# Mutating a minibinder against a LuxR-family regulator

The target, a two-component transcriptional regulator of the LuxR family from Sediminispirochaeta (possibly one domain of it): MIELVIADDQVLFVDTLKSVIEHRAKDIHITGVAYDGKTALRIIEQTNPDVALLDVKMPYINGLELSQKLYMIRPGVKVIILTTFPDDEFVEQALQHGAAGYLLKNMLSDDLINSIRMVHSGNILISEKVGSVLQQRDHNDCTREKNESFTKTRQELLRQLSRREREVYGLMLQGYSNDEIAEMLFIATQTVKNHIRSIYSKSGFHNRSDIIHLDDS

The starting design, an 89-residue minibinder: GIDELQLVNVVNLIKKNAKDKKSKKEAKDLYKTFVKMEDSDDAKDKAKYADKISKIIKKLLKEFGKGSAKNKRANKMILKILKRLLKAL

The two are predicted to dock like this:
């Protein structure tokens, strides 16, 4: 069970995302919602969630300021920053403060849900547009080990999949067997196998070690 | 199917960035019609609301194709999301 706090000053966005998660992600429990950064900080301190989804622009304490503060006082809380438009200042600051995800707000619902799962599992996620800004800056000054292209390619693949296929794919990457996926999603094992076959067809990864767990099944 | 977050995102973008009240009203009608579609139990009513949603999206595409947002980045994003929503219908 992933404990999640959502913070965004757009009430309609928060309420819609909460509803979508409650209907589609039984492994995610929303422990709080906030519509400004001050309330978000208080709720996160009180509930100590696994993951915090923070909009960049919020009244009182913006998402970047909040992420920086949480890095200091609640380092166990994994922060995903959401932004409408990638800006150089926001991207650089978010990276420096150790946020676990830097994603565009306009992504599909299932992609966002799967991103929460991946961040909870220890992945660092940077959207393609945000990653391009970072690479441009790093080209000039930074020496860094990178796995962002891996994450970028994965996000592009997720956009090509159906909603159900994305759910199956996310669980495959976490190492669950076909039977475990079937049990977790309340569907027949044959249905999981059909989804995996479709994922393989759409992804272009249809043999070898690139999708190792499909061969184990 | 229409992604609910995409729909809400475009409604919010139009509300904040549209130059005129007409586009903002159409965005409100888009959201309202979507809610009616989701609340319907009847496939015939759902299809009727989907058709209405398609018509509203096409109106908005025409308006923002002419640059009806205050901000160029916002205008591009509104068009991108509207095209995605229309394709999902």
């Amino acid at each position: 069970m992933i404990e999640l706090v959502i913070a965004d000053d757009q009430v309609l966005f928060v309420d819609t995302l909460k509803s979508v998660i409650e209907h589609r992600a039984k492994d995610i429990h929303i422990t709080g919602v906030a519509y400004d950064g001050k309330t978000a900080l208080r709720i996160i301190e009180q509930t100590n969630p696994d993951v915090a989804l923070l909009d960049v622009k919020m009244p009182y304490i913006n998402g970047l300021e909040l992420s920086q503060k949480l890095y200091m006082i609640r380092p166990g809380v994994k922060v995903i920053i959401l932004t409408t438009f990638p800006d150089d200042e926001f991207v650089e600051q978010a990276l420096q403060h150790g946020a676990a995800g830097y994603l565009l707000k306009n992504m599909l619902s299932d992609d966002l849900i799967n991103s929460i799962r991946m961040v909870h599992s220890g992945n660092i996620l940077i959207s393609e547009k945000v990653g391009s800004v970072l690479q441009q800056r790093d080209h000039n000054d930074c020496t860094r080990e990178k796995n962002e292209s891996f994450t970028k390619t994965r996000q592009e693949l997720l956009r090509q999949l159906s909603r159900r296929e994305r759910e199956v794919y996310g669980l495959m990457l976490q190492g669950y067997s076909n039977d475990e996926i079937a049990e977790m999603l309340f569907i027949a094992t044959q249905t999981v196998k059909n989804h995996i076959r479709s994922i393989y067809s759409k992804s272009g990864f249809h043999n070898r070690s690139d999708i190792i767990h499909l061969d184990d099944s | 199917g229409i992604d609910e977050l995409q729909l809400v995102n475009v409604v919010n973008l139009i509300k904040k960035n549209a130059k005129d009240k007409k586009s903002k009203k159409e965005a409100k009608d888009l959201y309202k019609t979507f809610v009616k579609m989701e609340d319907s139990d009847d496939a015939k009513d759902k299809a009727k609301y989907a058709d209405k949603i398609s018509k509203i999206i096409k109106k908005l595409l025409k308006e923002f194709g002419k640059g009806s947002a205050k901000n160029k980045r916002a205008n591009k994003m509104i068009l991108k999301i509207l095209k995605r929503l229309l394709k999902a219908l």

The site on the target combines helix residues L12, F13, T16, L17, V20, R24, S109 and L112 with loop residues Q10, T84, F85 and K105 through L108. The binder meets it mainly with its first helix and the loop just before it, with further contacts from its second and fourth helices.

All structures and binding outcomes here are predicted from modeled complexes, not measured. Each round makes one mutation in the working design, the best design so far, and is judged against it.

## Round 1: L13F

What happens when L13, in the binder's first helix, becomes phenylalanine?

Prediction: L13F is predicted to weaken binding and is dropped. Leucine rests against target T84, and the ring reaches both T84 and F85, but binder Q6 loses its hydrogen bond to the backbone of target M107. Fitting in the larger side chain may shift the helix at a cost to other contacts.

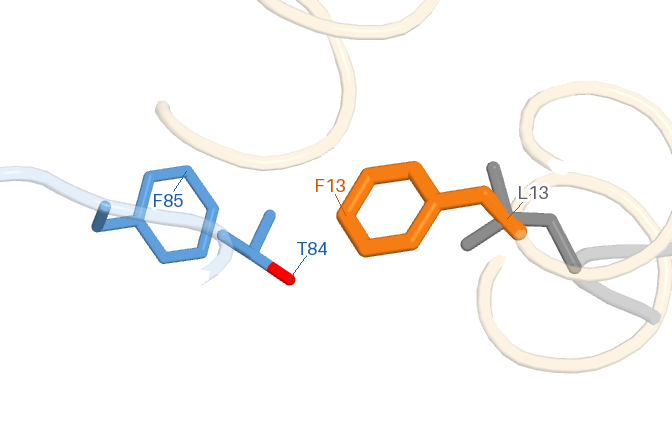
L13F beside target T84 and F85, with the old side chain in gray, the new one in orange and target residues in blue. In every panel, a dashed line is a polar contact in that particular model; the text follows the consensus of the predictions, so the two can differ.

## Round 2: D3L

Binder D3 sits in the loop leading into the first helix. How does leucine fare there?

Prediction: Computed binding goes down sharply, so D3 stays. The aspartate touches target L108 and S109 and hydrogen-bonds to both the backbone and side chain of S109. With leucine, the binder cannot be placed reliably on the target, plausibly because a hydrocarbon side chain cannot make those bonds.

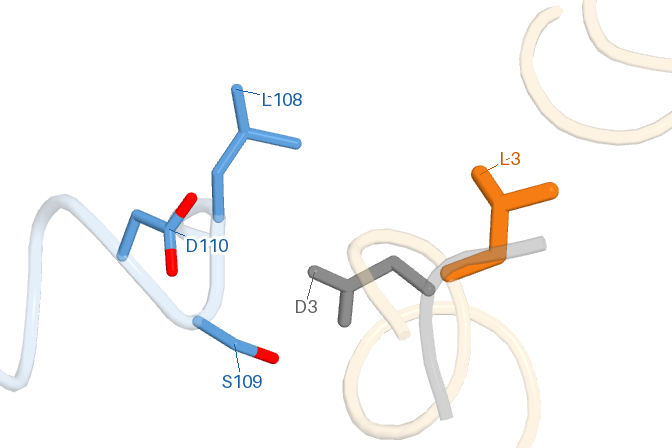
D3L with target L108, S109 and D110.

## Round 3: L5E

What does glutamate do in place of L5, early in the binder's first helix?

Prediction: L5E is expected to hurt badly and is discarded. Leucine nestles among target F13, T16, L17 and S109, while the mutant yields no dependable model of the complex. The likely cause is the cost of burying a charge in a largely nonpolar pocket.

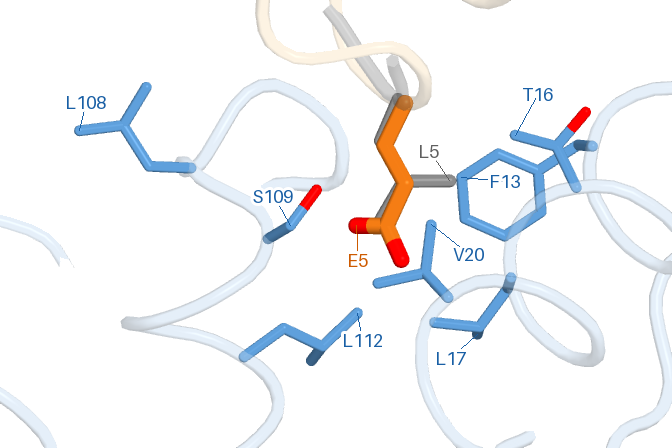
L5E, laid onto the earlier design's pose, among target F13, T16, L17, S109 and L112.

## Round 4: D3S

How does a small polar residue, serine, compare with binder D3?

Prediction: D3S is predicted to be strongly deleterious and is not kept. No trustworthy bound arrangement emerges. Serine can form hydrogen bonds, but its short, neutral side chain probably cannot reproduce aspartate's hold on the backbone and hydroxyl of target S109.

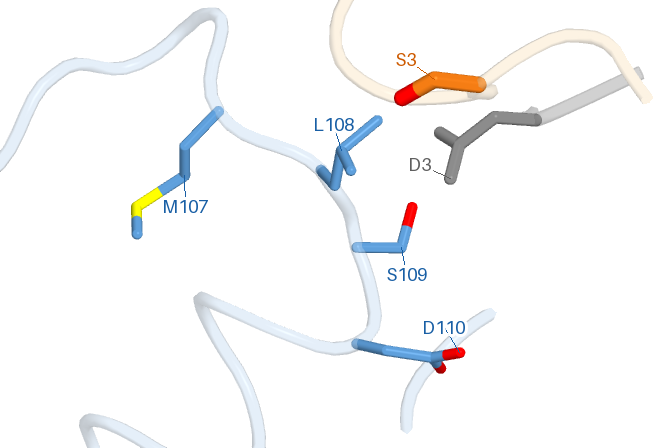
D3S with target M107, L108, S109 and D110.

## Round 5: Q6F

What follows from replacing Q6, in the binder's first helix, with phenylalanine?

Prediction: Predicted binding is reduced, and Q6 remains. Glutamine hydrogen-bonds to the backbone of target N106 and M107 and touches L108. The ring lies against N106 and L108 without those bonds. Binder M77 and R84 also lose contact with target N106, and binder E4 moves from target V20 to T16. This stretch of exposed backbone seems to prefer a polar partner.

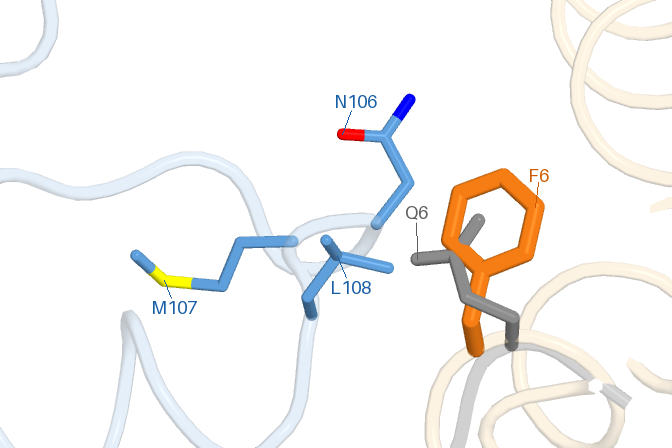
Q6F with target N106, M107 and L108.

## Round 6: R73P

Binder R73 lies in the fourth helix. What is the effect of proline?

Prediction: R73P is predicted to weaken binding and is set aside. Arginine leans on target F85 and forms a salt bridge with target D87, whereas proline only grazes F85. Proline also lacks the backbone NH used in helical hydrogen bonding, so both lost contacts and a disturbed helix could contribute.

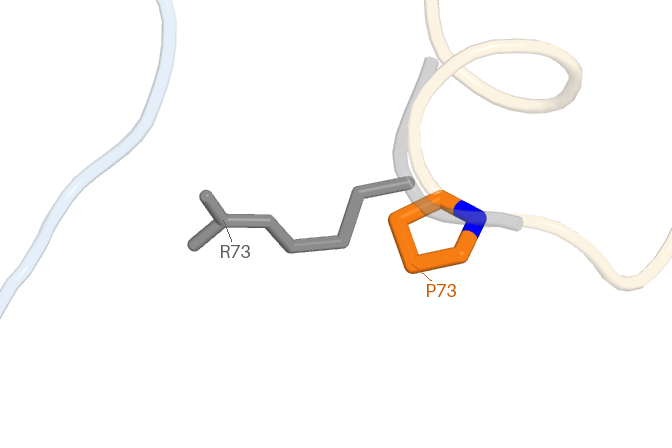
R73P, with the old binder laid onto the new pose and no target residue near enough to draw.

## Round 7: E4P

What does proline do in place of E4, at the start of the binder's first helix?

Prediction: E4P is predicted to strengthen binding and joins the working design. Both residues touch target V20. Binder Q6 loses its backbone partner at target M107, and binder R84 its hydrogen bond to target N106, so the contacts do not explain the gain. Proline often suits a helix's first turn, where no backbone NH is needed, and it may steady the segment between binder D3 and L5.

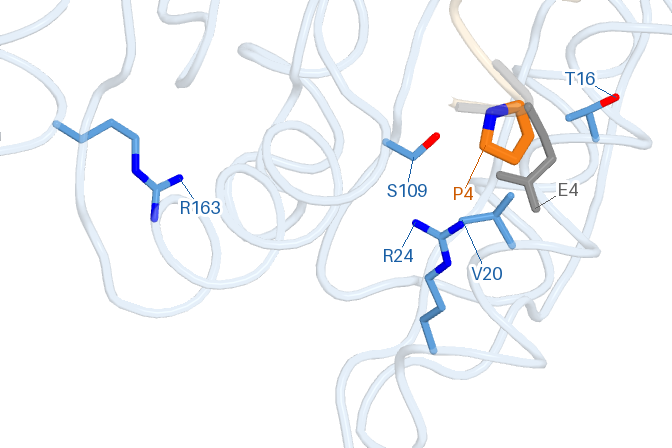
E4P with target T16, V20, R24 and S109.

## Round 8: D3M

With P4 now beside it, how does binder D3 respond to becoming methionine?

Prediction: Predicted binding is greatly reduced, and the mutation is dropped. The binder finds no convincing position on the target. Methionine is flexible but mostly nonpolar, and presumably cannot replace the hydrogen bonds to target S109.

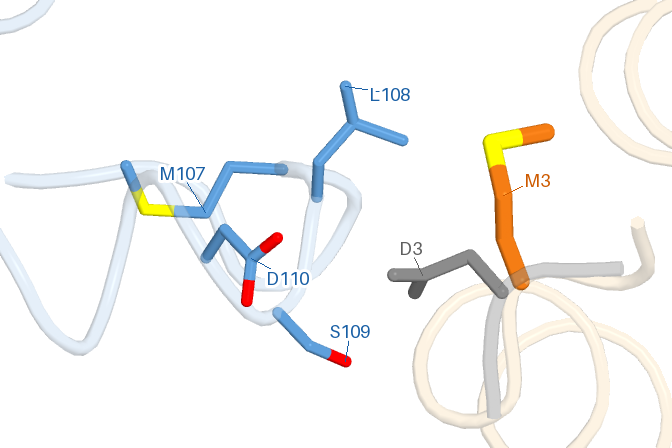
D3M, laid onto the earlier design's pose, near target M107 through D110.

## Round 9: I81F

What changes when I81, in the binder's fourth helix, becomes phenylalanine?

Prediction: I81F is predicted to be roughly neutral, and the working design keeps I81. Either side chain rests against target N106, so the extra bulk appears to find nothing new to engage.

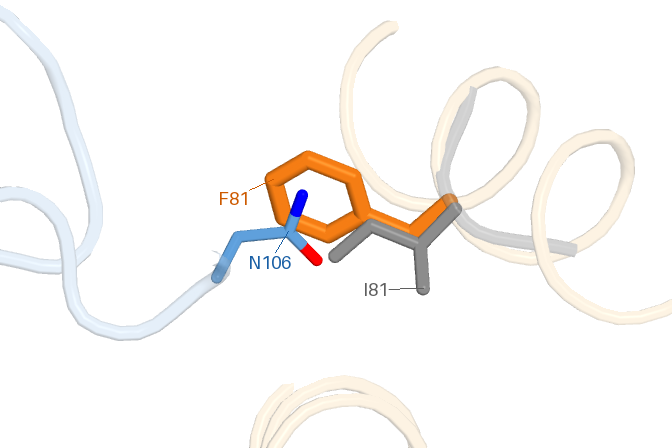
I81F beside target N106, with the old binder laid onto the new pose.

## Round 10: R84Q

One turn further along the binder's fourth helix, how does glutamine compare with R84?

Prediction: Predicted binding is essentially unchanged, so R84 stays. In the working design, arginine only brushes target N106, and glutamine makes no consistent contact. There seems to be little here to lose.

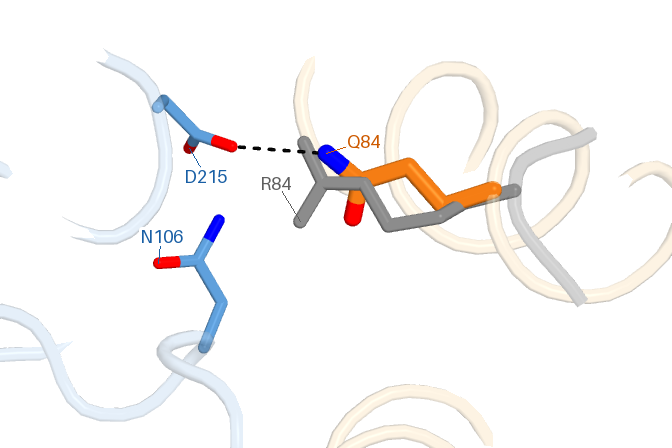
R84Q with target N106 and D215.

## Round 11: L5N

What happens when binder L5 becomes asparagine, similar in size but polar?

Prediction: Computed binding goes down, and L5 is retained. Asparagine hydrogen-bonds to the backbone of target K105 and M107 and keeps the contacts with S109, but gives up leucine's packing against target F13, T16 and L17. Elsewhere, binder N9 gains contact with target N106, and binder N12 loses its hydrogen bond to target Q10. The new polar bonds apparently do not repay the lost nonpolar burial.

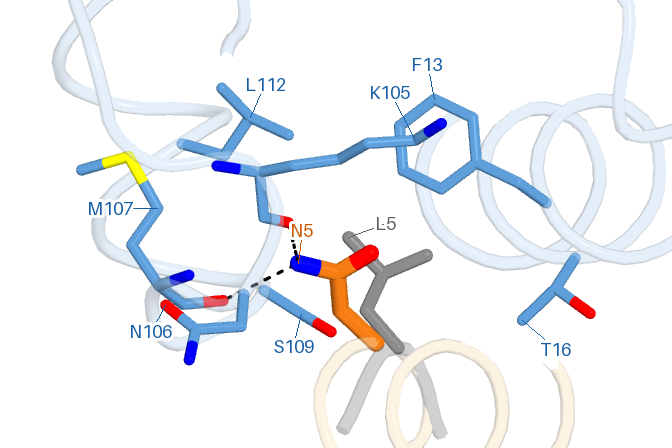
L5N among target F13, T16, K105, M107 and S109.

## Round 12: L13Y

How does tyrosine fare in place of binder L13?

Prediction: L13Y is expected to hurt and is not adopted. Both residues touch target T84, so the contacts offer no explanation. Taken with L13F, the result suggests that an aromatic ring fits here less well than leucine.

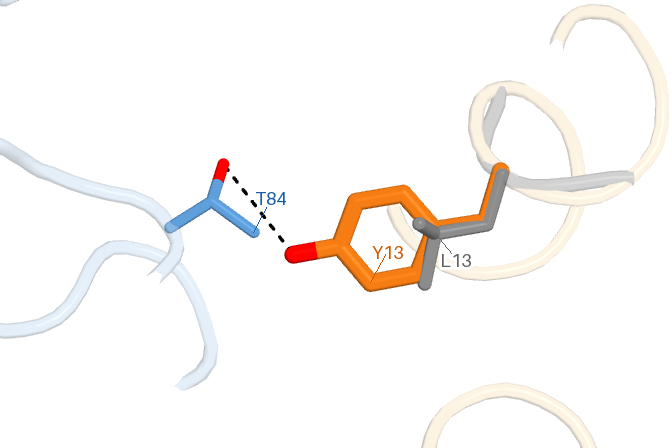
L13Y beside target T84, with the old binder laid onto the new pose.

## Round 13: D3N

Asparagine has nearly the shape of aspartate, without the charge. What does it do at binder position 3?

Prediction: D3N is predicted to weaken binding severely and is rejected. The modeled complex is too uncertain to show whether any bond to target S109 survives. Asparagine and serine can both cap the start of a helix, as aspartate can, so their results point to a need for the charged carboxylate itself.

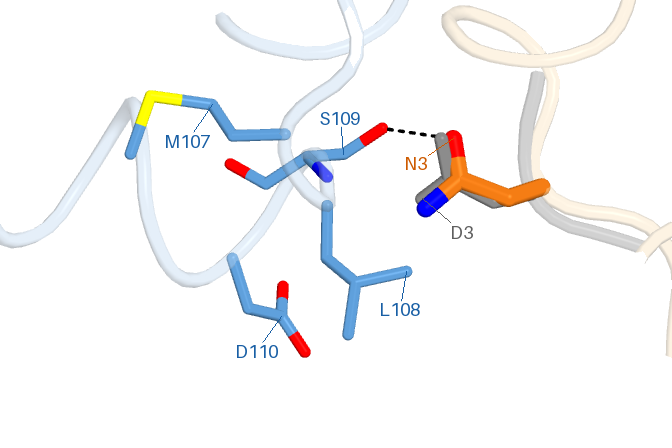
D3N near target M107, L108, S109 and D110.

## Round 14: S54A

What is the effect of turning S54, in the binder's third helix, into alanine?

Prediction: Computed binding stays about level, and S54 is left in place. Neither residue makes lasting contact with the target. Alanine generally favors helices more than serine does, but no benefit shows here.

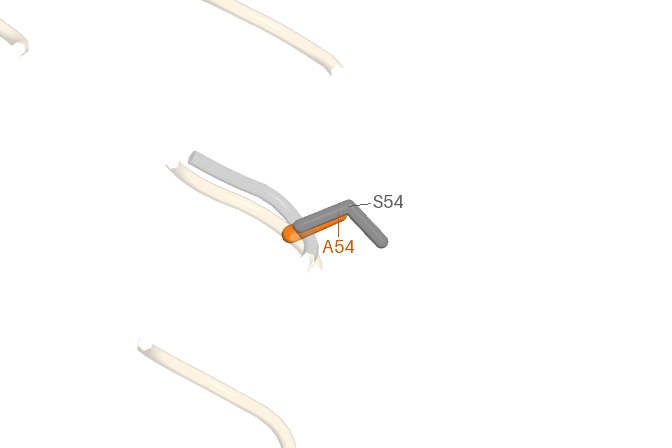
S54A, with no target residue close enough to be drawn.

## Round 15: L5F

How does a larger nonpolar residue, phenylalanine, compare with binder L5?

Prediction: L5F is predicted to be highly deleterious and is dropped. The ring keeps contact with target F13 and S109, but trades T16 and L17 for K105, M107 and L112. The hydrogen bond from this residue's backbone to target S109 persists, and binder R84 regains its bond to the backbone of target N106. The contacts alone do not account for so large a drop, though the pocket may fit a branched side chain much better than a broad, flat one.

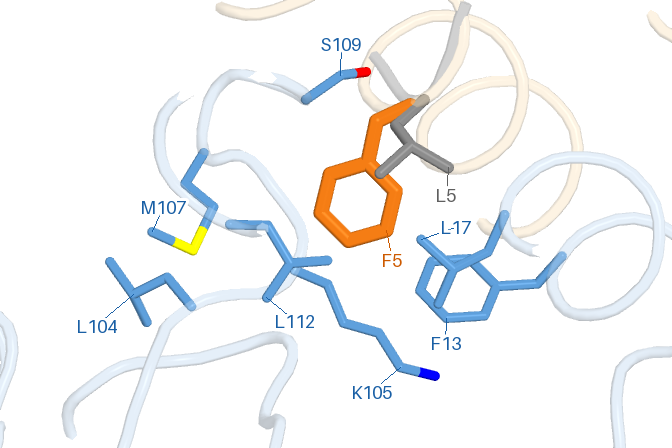
L5F among target F13, L17, K105, M107, S109 and L112.

## Round 16: D3I

What follows when binder D3 becomes isoleucine?

Prediction: Computed binding falls steeply, so aspartate stays. The mutant has no reliably modeled place on the target. Isoleucine's side chain cannot hydrogen-bond to target S109, which fits the inference that this position needs its carboxylate.

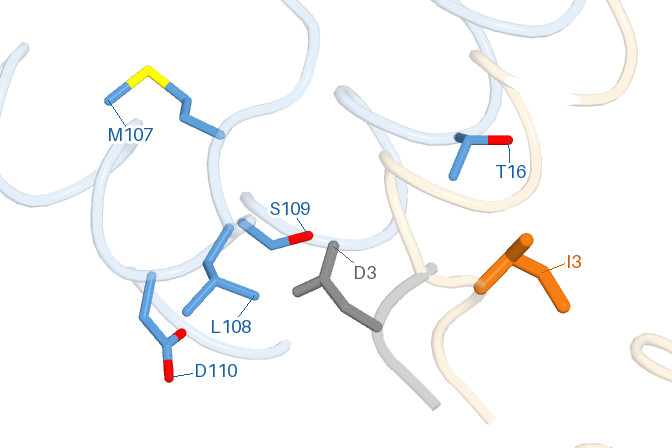
D3I, laid onto the earlier design's pose, with target T16 and M107 through D110.

## Round 17: N9T

Binder N9 lies one helical turn beyond L5. What does threonine do there?

Prediction: Predicted binding is improved, and N9T enters the working design. Threonine preserves the hydrogen bond to the backbone of target K105 and sits against N106, where asparagine lay against F13 and K105. Binder L5 now also reaches target L112, while binder Q6 and V8 lose contact with target L108 and L12, respectively. The shorter side chain may let L5 settle further into its pocket.

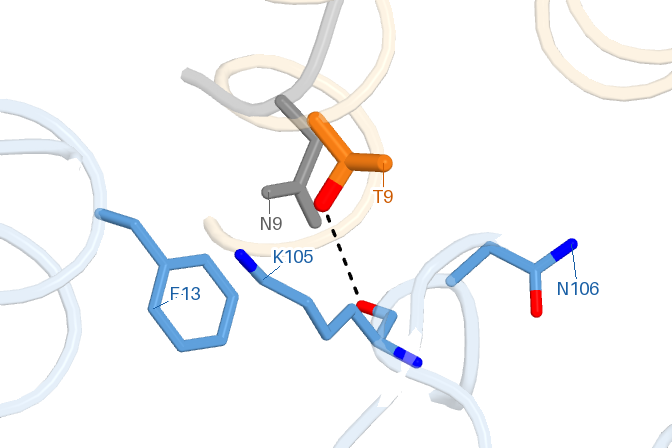
N9T with target F13, K105 and N106.

## Round 18: L13Q

How does polar glutamine fare in place of binder L13?

Prediction: L13Q is predicted to weaken binding and is not carried forward. In the working design, leucine now touches both target T84 and F85. Glutamine keeps only T84, which binder M77 also comes to touch. Losing nonpolar contact with the ring of target F85 is a plausible cause.

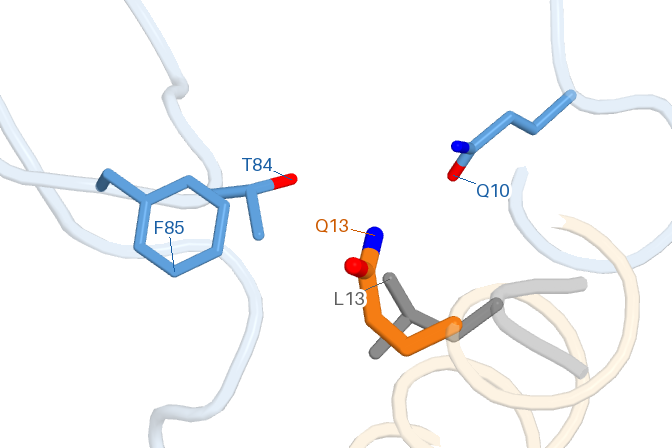
L13Q with target Q10, T84 and F85.

## The design with E4P and N9T

The best design overall carries E4P and N9T. Its predicted binding is far better than that of the starting design, and its interface is modeled with confidence.

Its sequence: GIDPLQLVTVVNLIKKNAKDKKSKKEAKDLYKTFVKMEDSDDAKDKAKYADKISKIIKKLLKEFGKGSAKNKRANKMILKILKRLLKAL

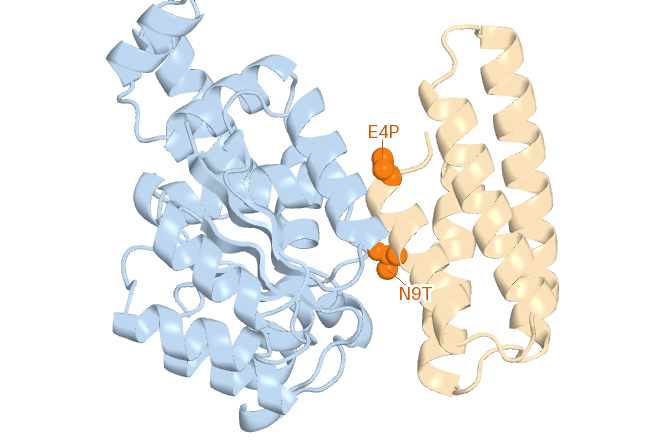
The whole final complex, with the target in pale blue, the binder in pale orange and the side chains that differ from the start as orange spheres.

## What this target wants from a binder

The predictions favor an interface anchored by binder D3 and L5. Position 3 calls for aspartate, hydrogen-bonded to target S109, and even asparagine is a very poor substitute in the models. Position 5 calls for leucine in the pocket formed by target F13, T16, L17, S109 and L112.

Around these anchors, the models favor proline at binder position 4 to open the helix, glutamine at 6 and threonine at 9 to hydrogen-bond with the backbone of target N106 and K105, and leucine at 13 against target T84 and F85. Binder R73 supports the interface at target F85, though it is compared only with proline. Binder V8, N12, Y31 and M77 also touch the target, but their preferences are untested.

The predictions argue against replacing binder D3, and against a charged, polar or aromatic residue at 5, phenylalanine at 6, an aromatic or polar residue at 13, and proline at 73. The mutations tried at binder positions 54, 81 and 84 leave computed binding about the same.